Engineer: The target is the bacterial putative sigma 54 modulation protein/ribosomal protein S30EA.

Target sequence: MIVQIRSKDITLRDEKKAHIEQGIEKFKKFSLDITRVNCMLSTEKGGVLVEFEIHVAHTAPIIISEHHQDLDAAIDIGVDRANKALRRLHDKGTDHKGSSIKELEPIDA

Starting binder sequence: SSVRYRRRGDVLIFYVTVVDLEGRTYDFRVEFDMRSGRVRVRVLKGRERIKKLRVRARRESRTRVRLEIDILFKDGEVSLTIFLTRIHN

Predicted complex (target, then binder):
């Protein structure tokens, strides 16, 4: 899994990165083939925009956008909405087991 | 962003492509010596646009490696975290 965090106007400190990554870690509980999670942070008048783009193999990406005056709240609410979307996807997929894992592969192995 | 890697004994060699907010690409070669903990980084493409670069790697367990790449650009920041699994001695 690849986690990418992009920021326009918000400094990425280790604690903020860890907060976002801890939220993304919760996505793994659904046993979905999540290959990449992109997170974009930007400032807007009245707060911050946090966007998650979640790539699951063989499906369209899940896009969650959250605007909030507090960055930590935007992250938490965005994670909760993403978990709901992933649960719905998981419940659909329990009739059939999807099976594409995008793990990092050796170039020469 | 894309990542490929090669293993030579205790050394992992990563080839990483990062895409910024404007669609520009950056290529890195990262060597991680799992025995010494040493990290070596080479910027293969996009060096002129990078203001600050931090690369960290660690072996989290017998089978897991974490690679972190933090990039400061003129117009933003990108943090990339790569999790390798099923790495063994």
């Amino acid at each position: 899994m690849i986690v990418q965090i992009r920021s326009k106007d918000i400094t990425l400190r280790d604690e903020k990165k860890a907060h976002i990554e801890q939220g993304i870690e919760k996505f793994k509980k659904f046993s979905l083939d999540i290959t990449r999670v992109n997170c974009m942070l930007s400032t807007e008048k009245g707060g911050v925009l946090v966007e998650f783009e979640i790539h699951v193999a063989h499906t369209a990406p899940i896009i969650i956008s959250e605007h909030h005056q507090d960055l930590d709240a935007a992250i938490d609410i965005g994670v909760d909405r993403a978990n709901k979307a992933l649960r719905r996807l998981h419940d659909k997929g329990t009739d059939h087991k999807g099976s594409s894992i995008k793990e990092l592969e050796p170039i020469d192995a | 962003s894309s990542v490929r890697y090669r293993r030579r004994g205790d050394v992992l060699i990563f080839y990483v492509t990062v895409v910024d907010l404007e669609g520009r690409t950056y290529d890195f070669r990262v060597e991680f010596d799992m025995r010494s903990g040493r990290v070596r980084v080479r910027v293969l493409k996009g060096r002129e646009r990078i203001k600050k670069l931090r690369v960290r790697a660690r072996r989290e367990s017998r089978t897991r490696v974490r690679l972190e790449i933090d990039i400061l650009f003129k117009d933003g920041e990108v943090s990339l975290t790569i999790f390798l699994t099923r790495i063994h001695n």

Analyst: Every structure and outcome here is a computed prediction, not a measurement.

Engineer: If the binder carried R86->H, would its binding get stronger?

Analyst: No, it is predicted to weaken instead. Binder R86, in strand 7, only grazes target E103. Losing a positive charge near that acid may matter, but the variant cannot be placed reliably. The starting design remains the reference, the best so far.

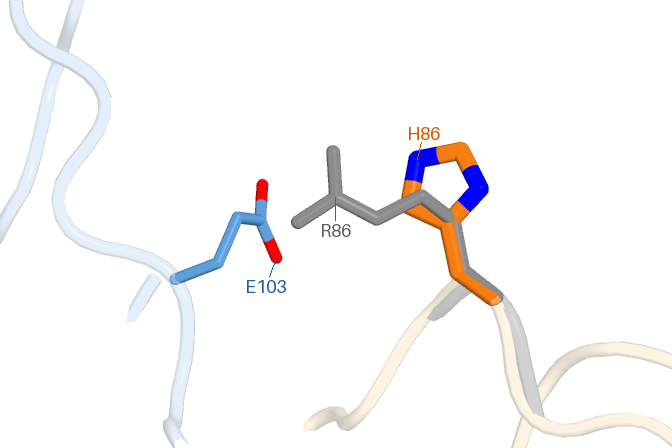
R86->H is overlaid on the reference pose near target E103, with the old side chain gray, the new one orange and target residues blue. Here and below, any dashes link polar atoms that lie close in one sampled model; the description keeps to bonds found in a majority of the models.

Engineer: Is binding preserved in the R6->H variant?

Analyst: Yes, predicted binding is essentially preserved. Binder R6, in strand 1, brushes target I107 and D108, while histidine makes no lasting contact. Elsewhere, binder V3 leaves target I2, and binder R56 loses both a salt bridge to target D14 and an unfavorable approach to K17. The edit is not kept.

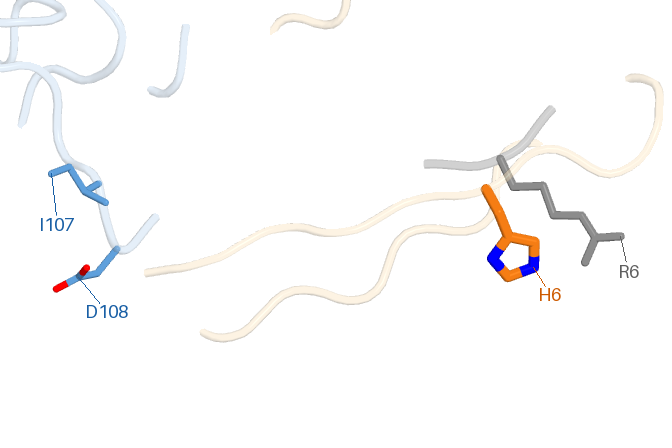
R6->H is shown with target I107 and D108.

Engineer: Can R6->N with Y15->F out-bind the reference?

Analyst: No, it falls short in the prediction. Binder R6 is peripheral, while Y15 in strand 2 rests against target I107. Phenylalanine keeps the ring but drops the hydroxyl. With two edits and no dependable pose, neither can be singled out.

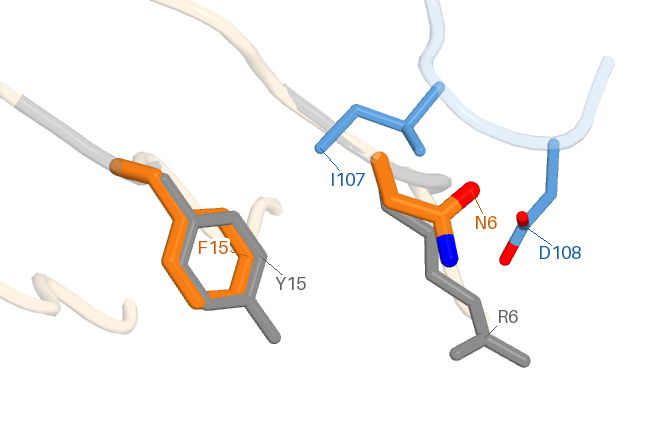
R6->N and Y15->F are overlaid on the reference pose near target I107 and D108.

Engineer: Does L21->S with G76->S hurt binding?

Analyst: Yes, it hurts predicted binding. Binder loop residue L21 lies against target R6 and K8, and binder G76 skims target S7 and K8. Serine may cover those long side chains less well than leucine, or restrict the backbone where glycine was, but the new arrangement is uncertain.

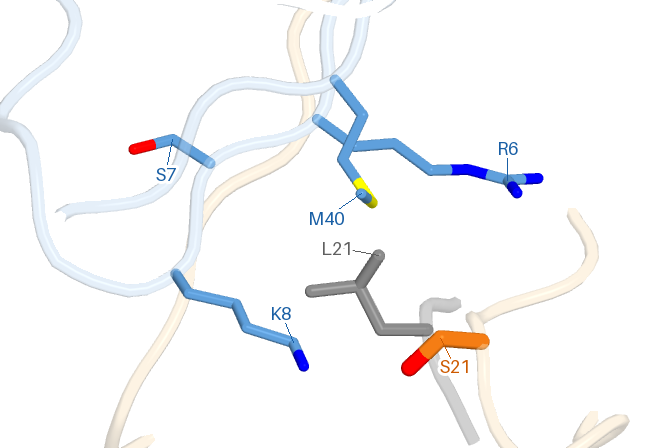
L21->S is overlaid on the reference pose near target R6, S7, K8 and M40.

Engineer: Does E77->I with T81->H weaken or strengthen the association?

Analyst: It greatly weakens the modelled association. In strand 7, binder E77 and T81 pair backbones with target S7 and V3. They also hydrogen-bond to the target's L12 backbone and E21, respectively. Isoleucine has no polar group and histidine changes the geometry, so either bond could suffer, though no trustworthy pose shows it.

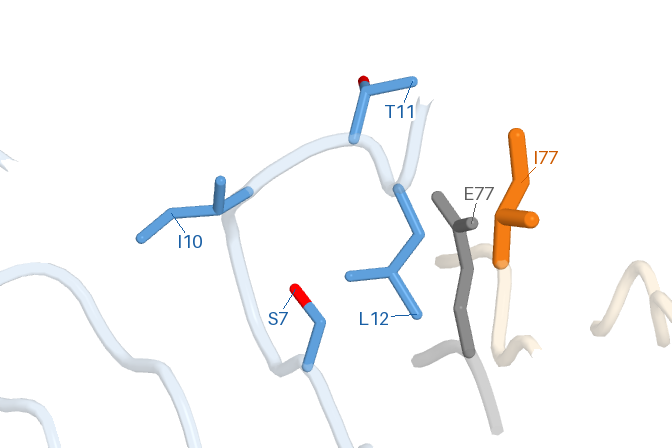
E77->I is overlaid on the reference pose near target S7, I10, T11 and L12.

Engineer: My colleague thinks Y5->D with S79->I binds more poorly than the reference. Is that true?

Analyst: Yes, far more poorly by prediction. Binder Y5, in strand 1, nestles against target L104, E105 and P106 and pairs backbones with I107. Binder S79 pairs with target I5 and touches K17. Either the lost ring or the added bulk at 79 could explain why the variant finds no clear placement.

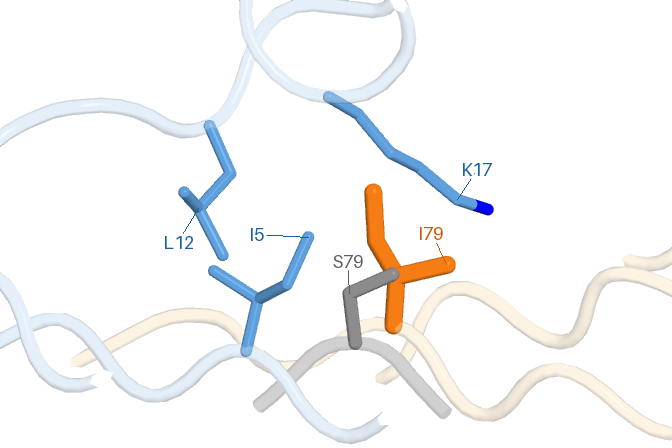
S79->I is overlaid on the reference pose near target I5, L12 and K17.

Engineer: Would R6->I make binding stronger?

Analyst: No, binding is expected to stay about the same. Isoleucine gives up the faint contact with target I107 and D108, and binder R56 again loses its bridge to target D14. As with histidine, this suggests binder R6 contributes little. The reference stays.

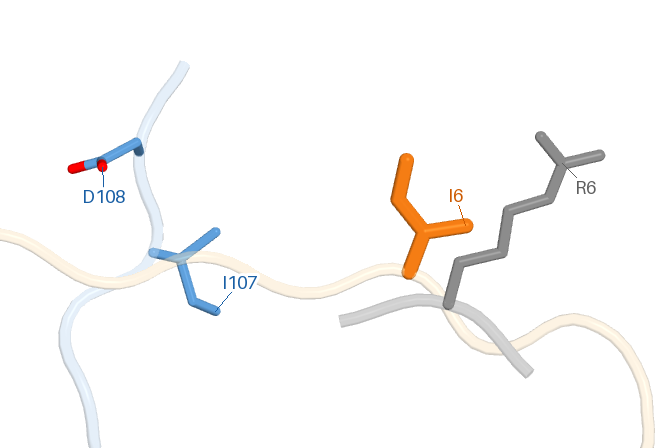
R6->I is shown with target I107 and D108.

Engineer: Is binding preserved with T85->R?

Analyst: No, predicted binding is sharply reduced. Binder T85, in strand 7, hydrogen-bonds to target E103. Arginine might seem a natural partner for that acid, but its length may not suit this pose. Its own contacts are unresolved.

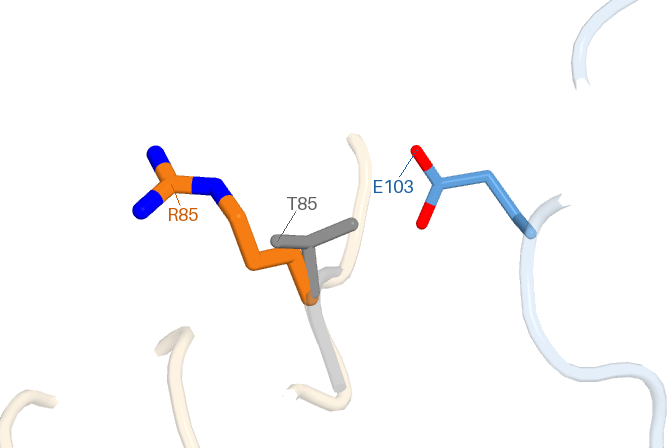
T85->R is overlaid on the reference pose near target E103.

Engineer: Can Y5->E out-bind the reference?

Analyst: No, it is predicted to fall far short, with no settled pose. Glutamate probably cannot replace the broad surface that tyrosine lays against target L104, E105 and P106.

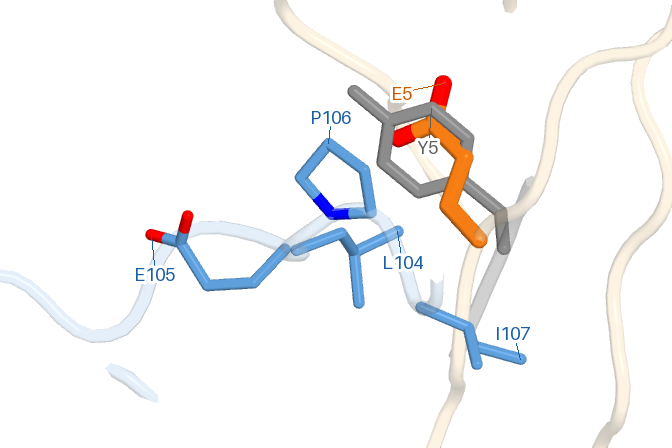
Y5->E is overlaid on the reference pose near target L104, E105, P106 and I107.

Engineer: Does F83->S hurt binding?

Analyst: Yes, computed binding suffers badly. Binder F83, in strand 7, pairs backbones with target M1. Serine could do that too, so this contact does not explain the loss. The ring may support the strand, but the variant's position is too uncertain to tell.

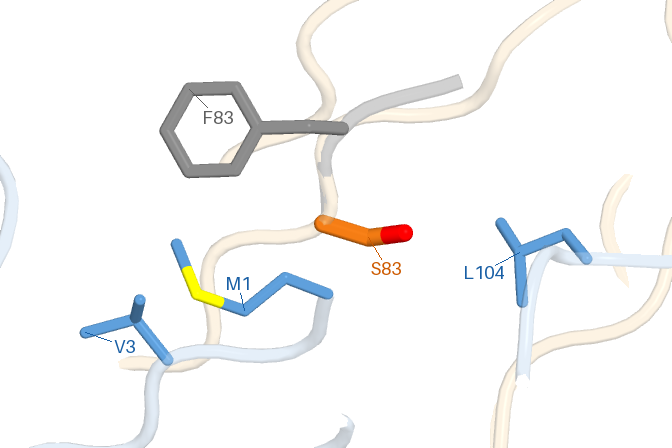
F83->S is overlaid on the reference pose near target M1, V3 and L104.

Engineer: Does Y5->K weaken or strengthen the association?

Analyst: It greatly weakens the predicted association, again without a reliable pose. Both charges now fare poorly here, which points to lost ring packing against target L104 through P106 more than to repulsion from E105.

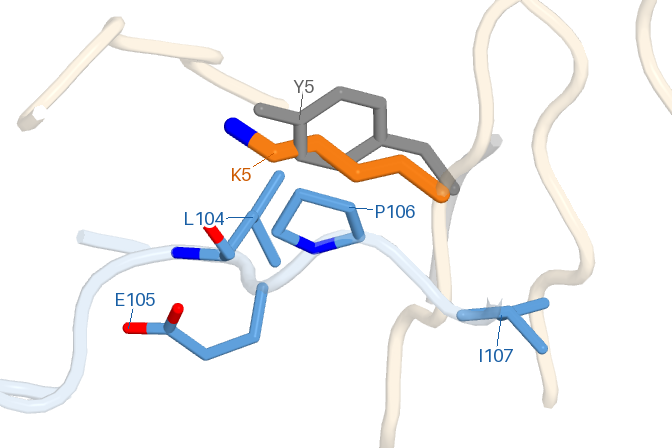
Y5->K is overlaid on the reference pose near target L104, E105, P106 and I107.

Engineer: Is my colleague right that R4->Y with L80->F binds more poorly?

Analyst: Yes, the predicted loss is large. Binder R4, in strand 1, leans on target I107, and binder L80, in strand 7, on target I2 and Q4. Either new ring might crowd its site, but the edits are not separated and no convincing complex emerges.

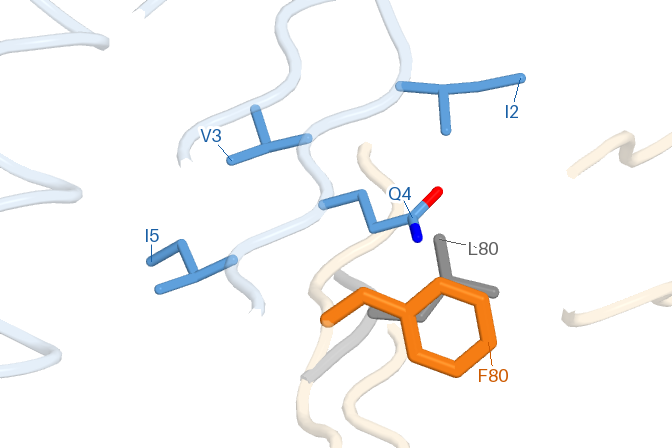
L80->F is shown with target I2, V3, Q4 and I5.

Engineer: If the binder carried L84->P, would binding get stronger?

Analyst: Yes, much stronger by prediction, and this becomes the reference. Binder L84, in strand 7, hardly reaches target L104, whereas proline sits against target M1 and I2. The pose shifts: binder V78 now pairs backbones with target S7, and binder S79 and the V19 backbone hydrogen-bond to target Q4. Binder V3 leaves target I2, while binder R56 and R64 escape the like charges of target K17 and K28.

Target S7 previously paired with binder E77, so the strand appears to slip by one residue. Proline lacks a backbone amide hydrogen and may favor this new register.

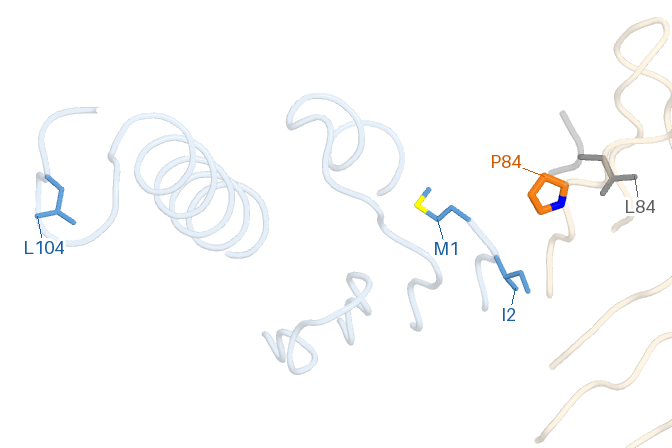
L84->P is shown with target M1, I2 and L104.

Engineer: Is binding preserved with V18->A and D70->E?

Analyst: No, modelled binding is greatly reduced. In strand 2, alanine loses binder V18's marginal contact with target Q4, and binder V19 and T81 also lose contacts there. In strand 6, glutamate keeps D70's salt bridge to target K17, and binder E77 gains one to target R6. Disruption around Q4 may outweigh these bridges, but neither edit is isolated.

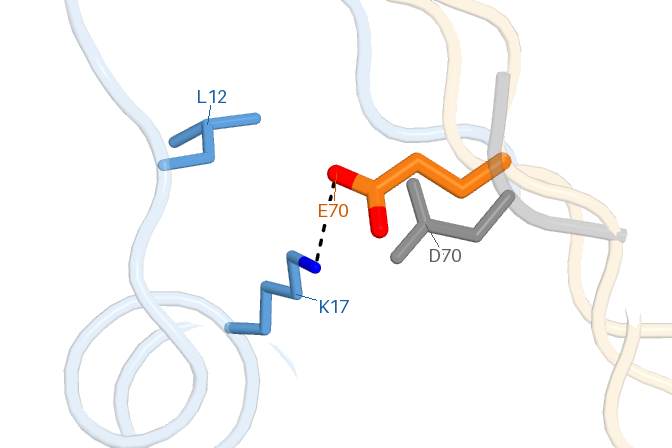
D70->E is shown with target L12 and K17.

Engineer: Can V78->Q with S79->N out-bind the reference?

Analyst: Yes, it is predicted to, and both edits carry forward. Binder Q78 keeps the pairing with target S7, and now touches L12 and hydrogen-bonds to its backbone. Binder N79 keeps the bond to target Q4 and adds packing against Q4 and R6, although binder D20 loses a backbone bond to that arginine. Both amides seem to add useful reach, and either could account for the gain.

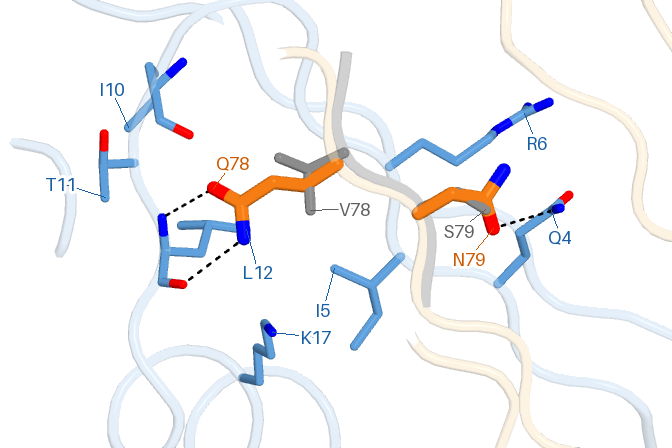
V78->Q and S79->N are shown with target Q4, I5, R6, I10, T11, L12 and K17.

Engineer: Does I82->F hurt binding?

Analyst: Yes, it hurts in the prediction. In strand 7, both residues pair backbones with target V3 and lie against V3 and E21, so the contacts do not explain it. Isoleucine's smaller, branched shape may simply fit better.

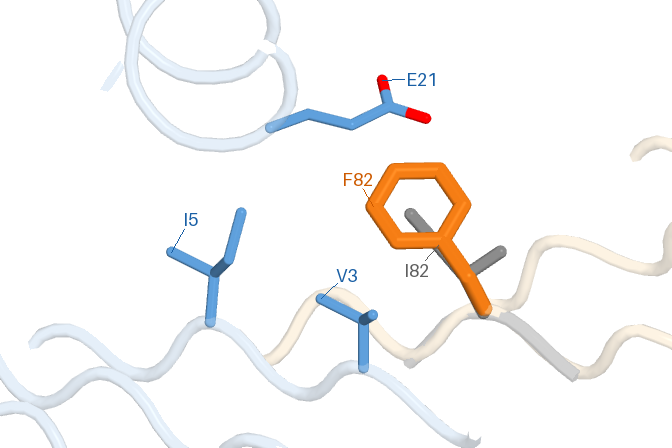
I82->F is shown with target V3, I5 and E21.

Engineer: Does D70->G weaken or strengthen the association?

Analyst: It severely weakens the computed association. Glycine removes the repulsion from target D14 but also the bridge to K17. Binder L21 and Q78 lose packing with target K8 and L12, despite new hydrogen bonds to target R6 and I10. Glycine may also loosen strand 6. The variant with E70 keeps the bridge and still fares poorly, so that bridge alone seems no guarantee.

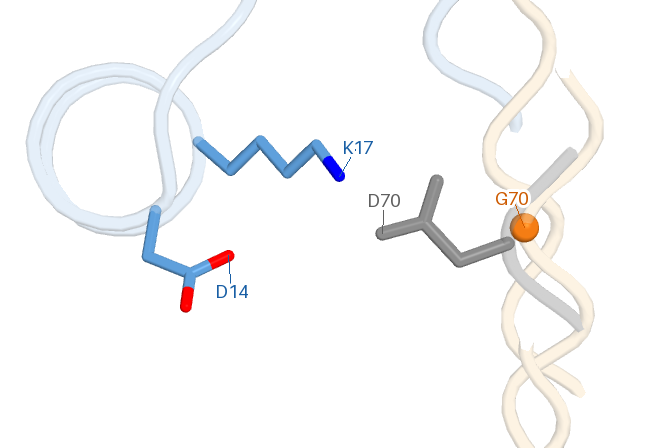
D70->G is shown with target D14 and K17.

Engineer: My colleague thinks T85->I binds more poorly than the reference. What is your opinion?

Analyst: It is predicted to bind more strongly, and becomes the reference. In the shifted pose, neither residue holds a target contact, so there is no steady bond to target E103 to lose. The contacts leave the gain unexplained, though isoleucine might stabilize the binder's own strand.

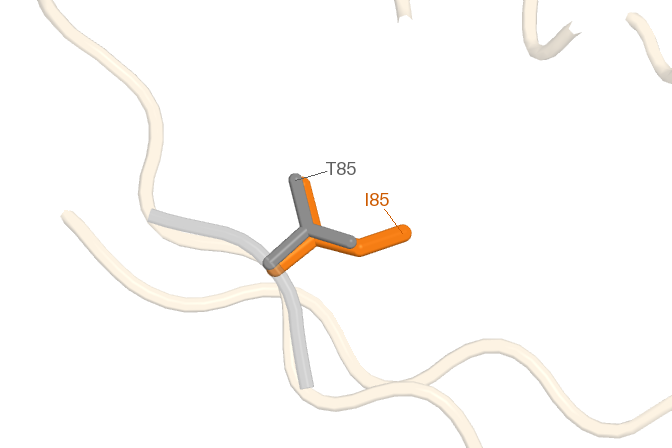
T85->I is shown with no target residue close enough to draw.

Engineer: Would Q78->W make binding stronger?

Analyst: No, it is expected to weaken instead. Tryptophan keeps the backbone pairing with target S7 and spreads across I5, S7, T11, L12 and K17, while binder T81 gains packing against target Q4. However, the hydrogen bond to the target's L12 backbone disappears, and it may be worth more than the extra surface.

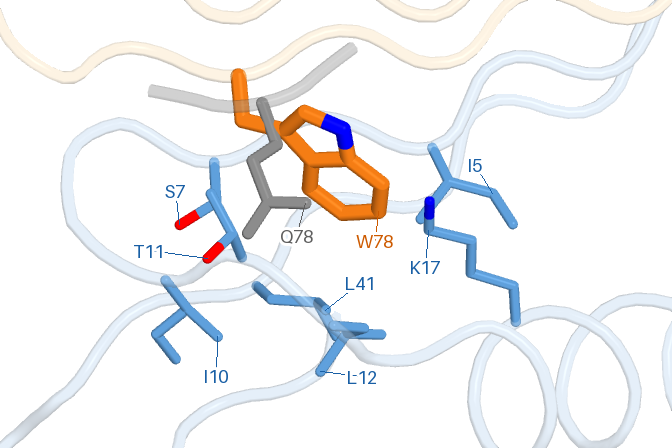
Q78->W is shown with target I5, S7, I10, T11, L12, K17 and L41.

Engineer: Which design is best overall?

Analyst: The one carrying L84->P, V78->Q, S79->N and T85->I. It is predicted to bind far better than the start, with a confidently modelled interface.

Final sequence: SSVRYRRRGDVLIFYVTVVDLEGRTYDFRVEFDMRSGRVRVRVLKGRERIKKLRVRARRESRTRVRLEIDILFKDGEQNLTIFPIRIHN

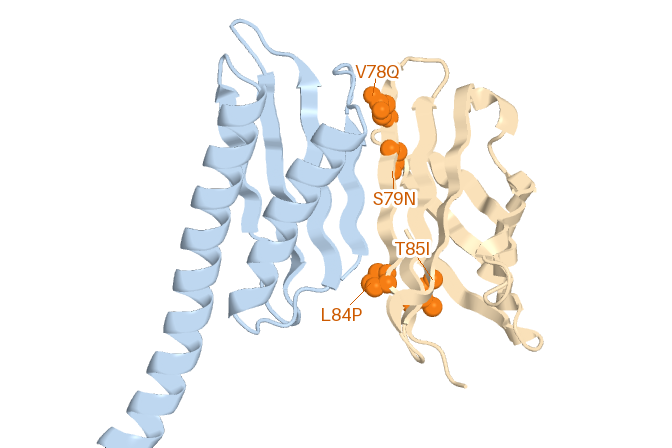
The final complex shows the target in pale blue and the binder in pale orange, with side chains that differ from the start as orange spheres.

Engineer: What does this target want from a binder?

Analyst: The predictions favor a strand running alongside the target's first strand, with binder Q78, L80 and I82 pairing backbones with target S7, I5 and V3. Proline at binder 84 appears to set that register while covering target M1 and I2. The amide pair at binder 78 and 79 reaches the target's L12 backbone and Q4, and binder T81 also bonds to Q4. Binder L80, I82 and F83 supply hydrophobic packing, and isoleucine is favored at 85 without direct contact.

Around that strand, binder L21 rests against target R6, K8 and M40, while binder R54, D70 and R66 complement the target's helical D14, K17 and E21.

The predictions argue against tryptophan at binder 78, phenylalanine at 82 and glycine at 70. In the starting pose, they also disfavor charged replacements for Y5, serine at 83, arginine at 85 and histidine at 86, though those lessons may not transfer to the shifted register.